Nanobody mutations against a carrier domain-containing protein

The target is a carrier domain-containing protein from Gammaproteobacteria: MDHTLLEQQLKQLLIRECDKEDDIDWQSIADDEPLFGPKSRIQMDSLDALQVSLALQQHYGVRIEGAKDGRRILNTIATIAAYIRQAQ

The starting nanobody, numbered sequentially along its chain, is: EVQLVESGGGVVQPGRSLRLSCAASGFLDEDDVDHWVRQAPGKGLEWIGNINTGGNTKYNPSLKSLVTISRDDSTNTLYLQMNSLRAEDTAIYYCARVNDAGGLTIYWGKGTLVTVSS

Structure prediction before any mutation:
């Protein structure tokens, strides 16, 4: 069962790329919590989003581009995981 | 819709300097951040640095002594100055524009190839 492993890997990737490792326990991140916006405790900014996008391309071979794809895909861990599984 | 077009790539000798340009279409929004990234043959993408609308820059710590990012707002053109080029700087160089005001929006350029070789 690789579904739990992917989401765990993505949570660790997210806090590392957003430089939140000292602030947030990756295990506390819910799959459906928002990664940006006023209700997000992570609140990705433009550098975070770019670095997450670069890491996703490096580790999973997926590319995120354009207004609809960035907002839709980077919304939660669950949406990122779904995008990766669909592209593989 | 934003289009980004890099230029200025080519073959340069080690130790030389090179300035890349990234011409952007569309308006620069106050929440836009422009980035340079590169991809060497057979490698993943490497972030070089960025510049925000106010002109504040951030750099990859491993590259910050070798690169300078600037932007001419009147021409909507982003620049990457690279100094003391080495063979390991051979890569396709991309510009990207990221906006987080209405959700995350990412635009990429086509890339321009820089080959550092004698």
């Amino acid at each position: 069962m690789d579904h739990t492993l992917l989401e765990q890997q993505l949570k660790q990737l997210l806090i590392r790329e957003c430089d939140k490792e000292d602030d947030i326990d990756w295990q506390s991140i819910a799959d459906d919590e928002p990664l940006f916006g006023p209700k997000s405790r992570i609140q990705m900014d433009s550098l975070d989003a770019l670095q997450v996008s670069l890491a996703l391309q490096q580790h999973y071979g997926v590319r995120i581009e354009g207004a609809k794809d960035g907002r839709r895909i980077l919304n939660t861990i669950a949406t990122i995981a779904a995008y990766i599984r669909q592209a593989q | 819709e934003v289009q980004l077009v890099e230029s200025g790539g080519g073959v340069v000798q080690p130790g030389r300097s090179l300035r890349l340009s990234c011409a952007a279409s569309g308006f620069l929004d106050e929440d836009d951040v422009d980035h340079w990234v590169r991809q060497a043959p057979g490698k993943g993408l490497e972030w070089i640095g960025n510049i925000n609308t106010g002109g504040n820059t951030k750099y990859n710590p491993s590259l910050k002594s070798l690169v300078t990012i600037s932007r001419d707002d009147s021409t909507n053109t982003l620049y990457l100055q690279m100094n003391s080029l080495r063979a390991e700087d051979t890569a396709i160089y991309y510009c990207a524009r990221v906006n987080d005001a209405g959700g995350l929006t990412i635009y990429w350029g086509k890339g321009t190839l820089v080959t550092v070789s004698s």

All structures and outcomes here are computed predictions, and none is confirmed by experiment.

What happens when the nanobody takes T to V at position 105 and I to E at position 106? Predicted binding is about the same, so the starting design remains the parent. In the parent's CDR3, I106 forms a backbone hydrogen bond with target G66, and T105 grazes target G66 and A67. The variant cannot be placed reliably, so contacts cannot explain the tie.

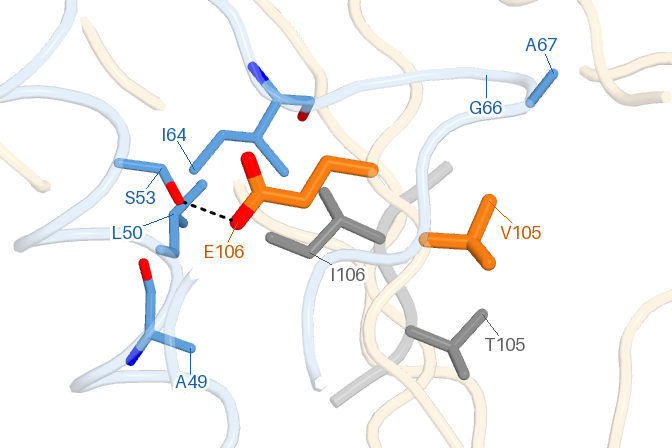
T to V at position 105 and I to E at position 106, old side chains gray and new orange, with target residues including G66 and A67 in blue. Only one of the repeated predictions is pictured each time, with dashes for its possible hydrogen bonds; the text goes by what most predictions agree on, which may be fewer bonds.

What about V to L at position 98 with T to D at position 105? No change in affinity is expected, and the parent stays. Either nonpolar residue at 98 meets target S46 and L50, while D105 rests against target A67, so the interface is much as before.

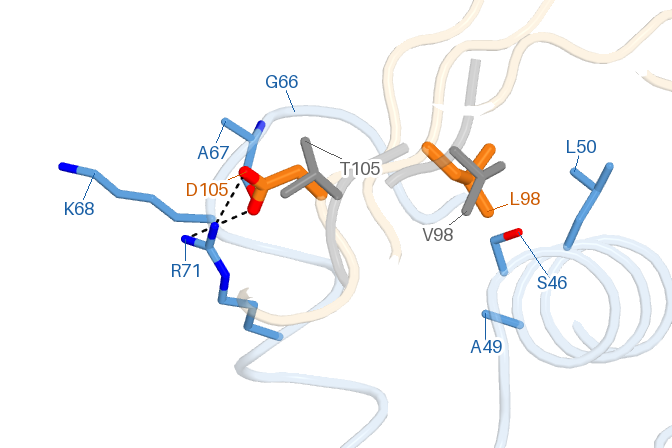
V to L at position 98 and T to D at position 105, with target S46, L50 and A67.

How do A to I at position 96 and L to V at position 104 fare? This design is predicted to bind better and becomes the parent. In CDR3, I96 still touches target L50, and V104 keeps target F36 and A49 but leaves G70. Framework W108 gains target R63. The larger I96 may fit more snugly against the leucine, though neither mutation is tested alone.

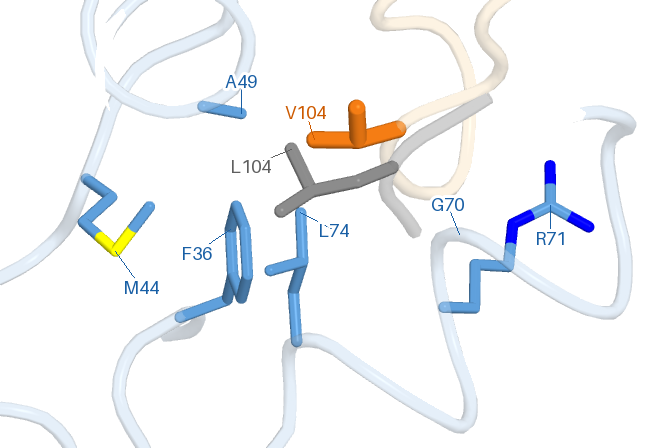
L to V at position 104, with target F36, A49 and G70.

What does K to L at position 58 do? It is computed to be neutral and is not kept. This CDR2 lysine has no lasting contact, and leucine only brushes target L47. Elsewhere, binder T105 gains target G66, while binder W108 loses a hydrogen bond to the backbone of target I64.

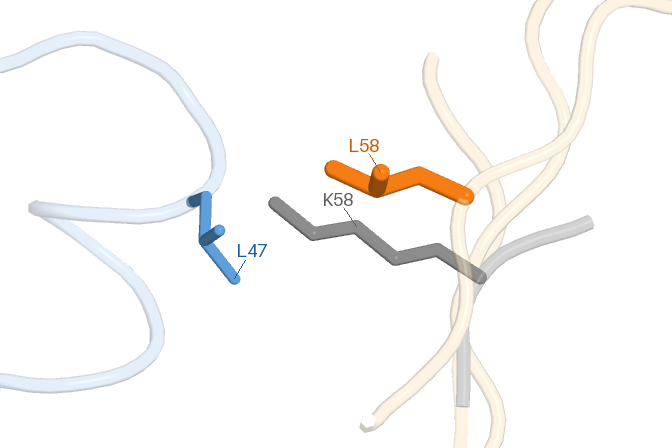
K to L at position 58, with target L47.

What follows from D to Y at position 100 and A to W at position 101? The modelled interface holds level, and the parent stands. Y100 adds target D45 to the existing S46 contact, and binder V104 reaches target L74, but W101 loses alanine's backbone hydrogen bond to target R71. Gains and losses may cancel.

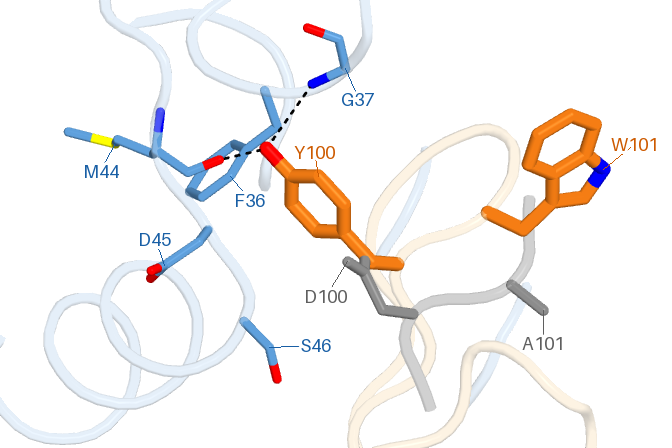
D to Y at position 100 and A to W at position 101, with target D45 and S46.

What is the effect of H to F at position 35? It is expected to enhance affinity and is carried forward. The CDR1 histidine touches only target L50, whereas phenylalanine spans S46, L47 and L50. A larger, nonpolar ring probably suits these helical leucines. Binder K58 also gains target L47, binder D100 hydrogen-bonds to target S46, and binder V104 meets target L74.

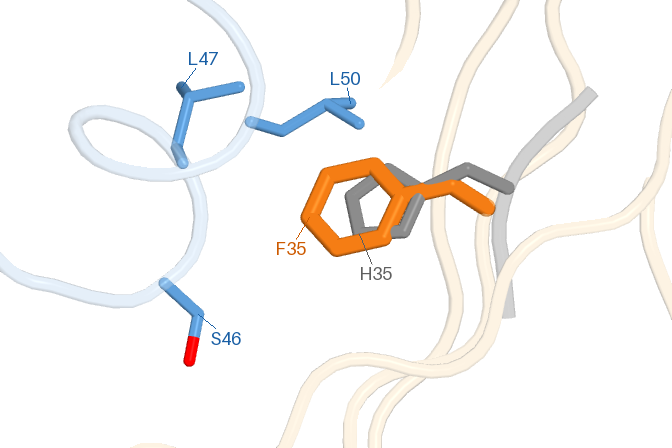
H to F at position 35, with target S46, L47 and L50.

How does this parent respond to F to N at position 35 and V to A at position 104? The variant is predicted to bind worse and is dropped. N35 retains only target L50, and A104 only target F36, losing A49, L74 and a backbone hydrogen bond with R71. Both smaller side chains plausibly leave nonpolar surface uncovered.

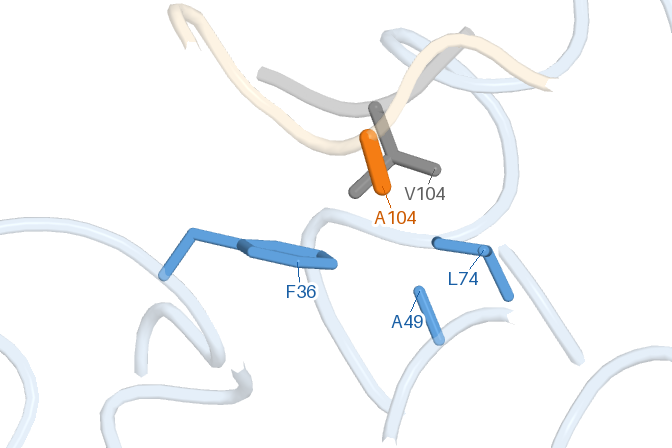
V to A at position 104, with target F36, A49 and L74.

What comes of V to I at position 33 with G to K at position 103? The pair is computed to be unfavorable and is set aside. In CDR1, I33 touches target S46 more lightly than valine does. K103 exchanges a faint contact with target R71 for one with D69, and binder V104 shifts from target A49 toward G70 and R71. Binder K58 loses target L47, and binder D100 its bond to the target S46 backbone, which may outweigh the gains.

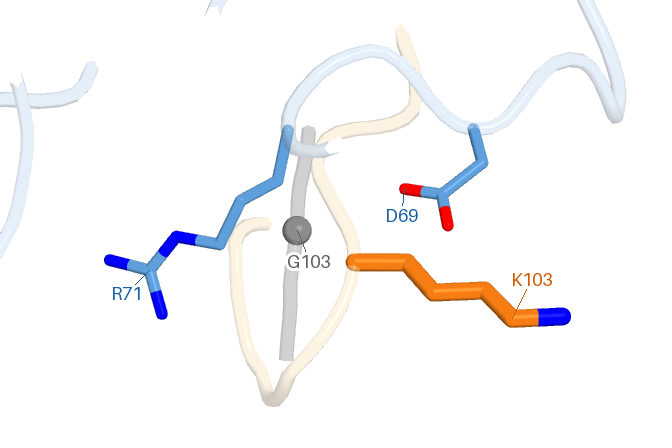
G to K at position 103, with target D69 and R71 and the old binder overlaid on the new pose.

How does Y to G at position 107 turn out? The modelled interface deteriorates, so tyrosine stays. Y107 lies against target G66, whereas glycine finds no consistent partner. Removing the ring probably costs that contact and may loosen CDR3.

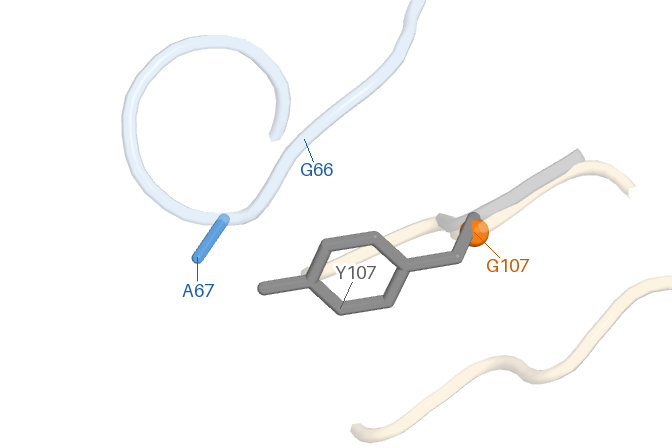
Y to G at position 107, with target G66 and A67.

What if a round combines D to G at position 100 and I to T at position 106? This is expected to reduce affinity sharply, and the parent is retained. In the parent, D100 hydrogen-bonds to target S46, and I106 to target G66. The variant has no dependable pose, so the loss cannot be divided between the mutations.

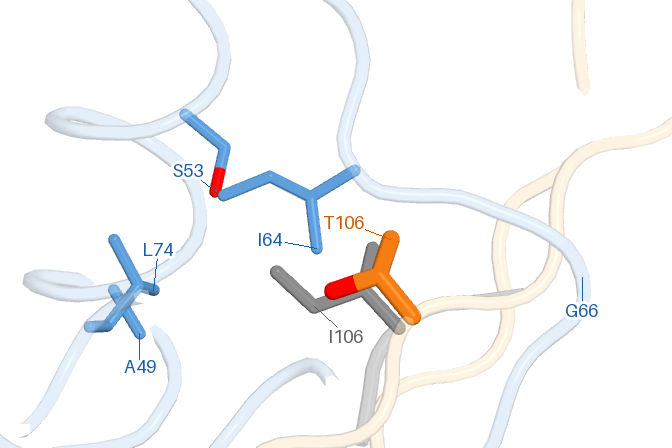
I to T at position 106, with target A49, I64, G66 and L74.

Where do A to G at position 101 and T to V at position 105 lead? Predicted affinity is essentially unchanged, and neither is kept. Position 101 makes no stable contact either way. V105, similar in shape to threonine, keeps target G66 and A67 and adds R71 without evident benefit.

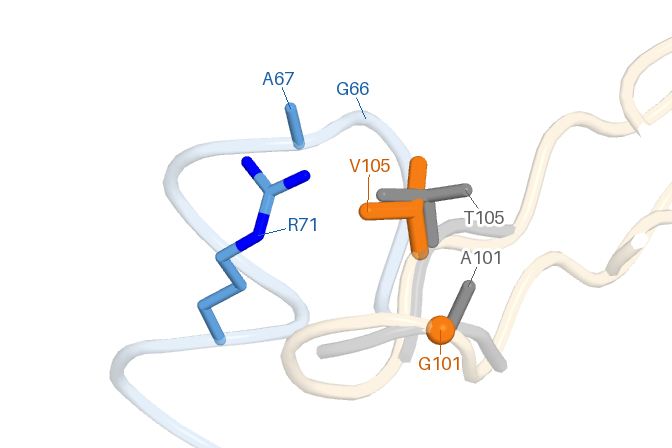
A to G at position 101 and T to V at position 105, with target G66, A67 and R71.

What results from F to Q at position 35 and T to I at position 105? The design is predicted to bind far worse and is discarded. Q35 holds target L50 but loses S46 and L47, while I105 holds target A67 but loses G66. Binder K58 also leaves target L47. Losing the ring is a likely cause, although I105 may contribute.

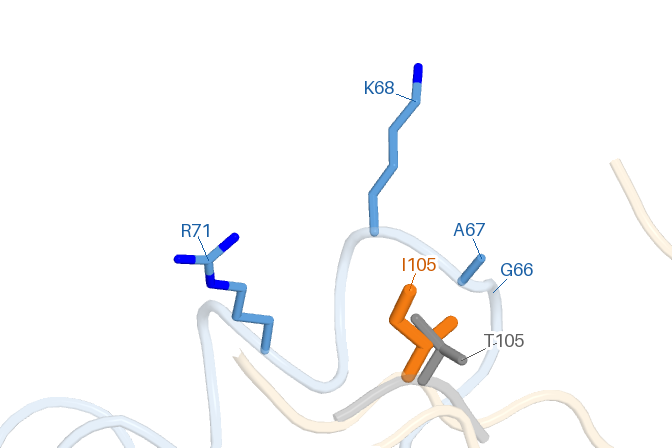
T to I at position 105, with target G66 and A67.

What does I to N at position 106 do alone? It is computed to be strongly unfavorable, so isoleucine remains. I106 bonds to target G66 through its backbone, which asparagine could also offer, yet the variant cannot be positioned with confidence. The nonpolar side chain may help seat this stretch of CDR3. The earlier tie involving glutamate could reflect a parent with little to lose.

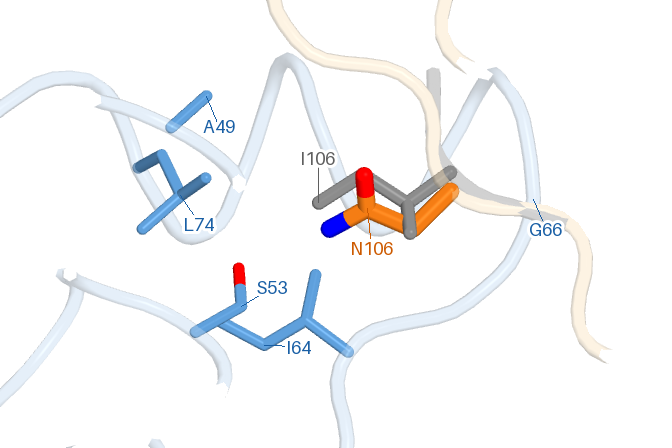
I to N at position 106, overlaid on the parent's pose, with target A49, I64, G66 and L74.

How about D to V at position 100 with V to P at position 104? The modelled interface improves greatly, and both enter the parent. V100 trades hydrogen bonds to target S46 for close contact with F36, D45 and S46. P104 leaves target A49 but keeps F36, L74 and the backbone bond with R71, against which it now also rests. Framework W47 gains target L50. Removing a negative charge near target D45 and stiffening the loop may both help, but their shares are unknown.

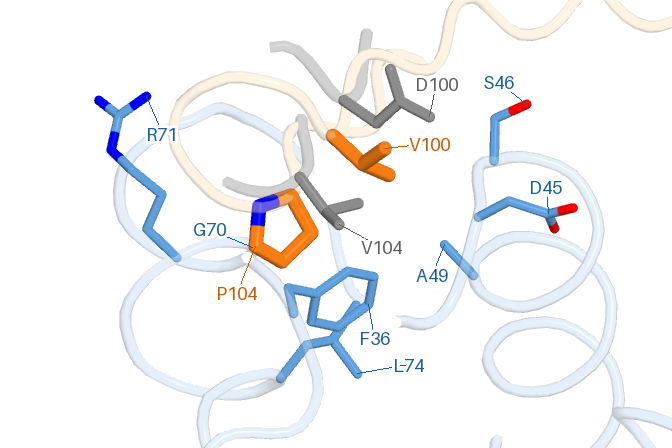
D to V at position 100 and V to P at position 104, with target F36, D45, R71 and L74.

What happens with G to A at position 102 and G to D at position 103? They are expected to reduce affinity and are not adopted. Both glycines skim target R71, whereas A102 has no regular partner and D103 only grazes target N75. Binder P104 no longer rests against target R71, though binder I106 gains target L74. The turn may need glycine's flexibility.

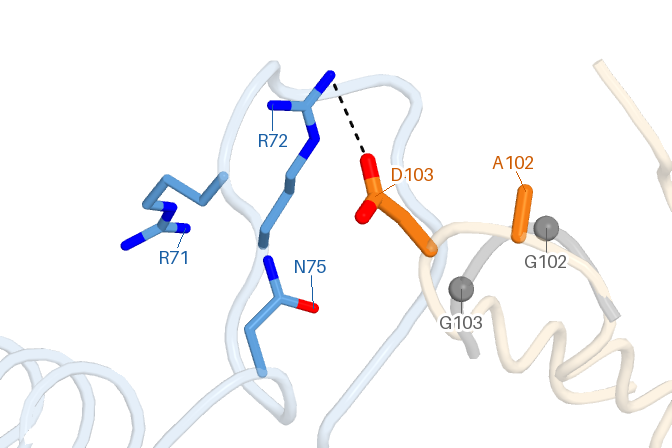
G to A at position 102 and G to D at position 103, with target R71 and N75.

How do F to V at position 35 and V to I at position 100 compare with the parent? The modelled interface deteriorates markedly, and the parent stays. V35 reaches only target L50, I100 loses target F36, and framework W47 parts from target L47 and L50. New contacts, including a backbone hydrogen bond from binder D31 to target S46, do not compensate. Position 35 seems to need size as well as nonpolar character, though I100 may share the blame.

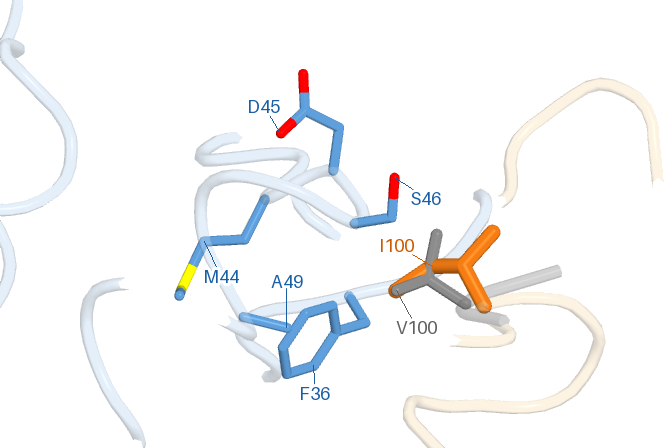
V to I at position 100, with target F36, D45 and S46.

What do P to M at position 104 and T to F at position 105 bring? The variant is predicted to bind worse and is rejected. M104 adds target A49 and G70 but loses the backbone hydrogen bond with R71, while F105 keeps target A67 and loses R71. Loop shape may matter more here than wider contact.

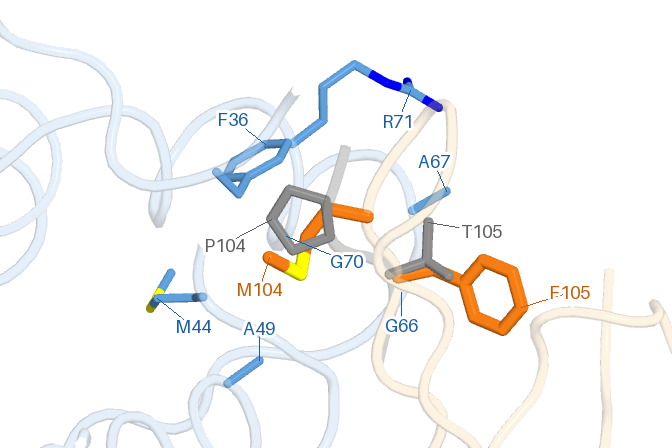
P to M at position 104 and T to F at position 105, with target F36, A67 and R71.

The best design carries F35, I96, V100 and P104, has a confidently modelled interface, and is predicted to bind far better than the start: EVQLVESGGGVVQPGRSLRLSCAASGFLDEDDVDFWVRQAPGKGLEWIGNINTGGNTKYNPSLKSLVTISRDDSTNTLYLQMNSLRAEDTAIYYCIRVNVAGGPTIYWGKGTLVTVSS

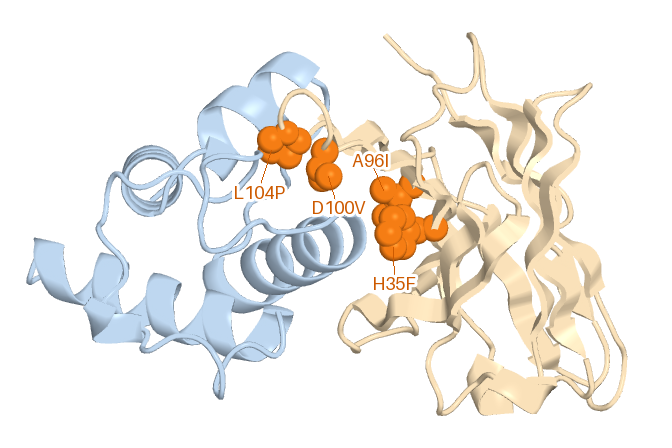
The final complex, with the target pale blue, the binder pale orange and side chains that differ from the start as orange spheres.

The predictions favor a binder that covers the target's helical L47, L50 and L54 with nonpolar side chains: an aromatic F35, accompanied by I96 and framework V37, L45, W47 and W108. In CDR3 they favor compact, nonpolar V100 and P104 together against target F36, backbone hydrogen bonds from P104 to target R71 and from I106 to target G66, and the ring of Y107 over target G66 and A67. Binder positions 58, 98 and 101 appear tolerant of the mutations tried, as does 105 of valine or aspartate.

The predictions disfavor polar or small residues at binder position 35, polar replacements for I106, and glycine at 107. On the less certain evidence of paired mutations, they also disfavor alanine or methionine at 104 and replacing the glycines at 102 and 103.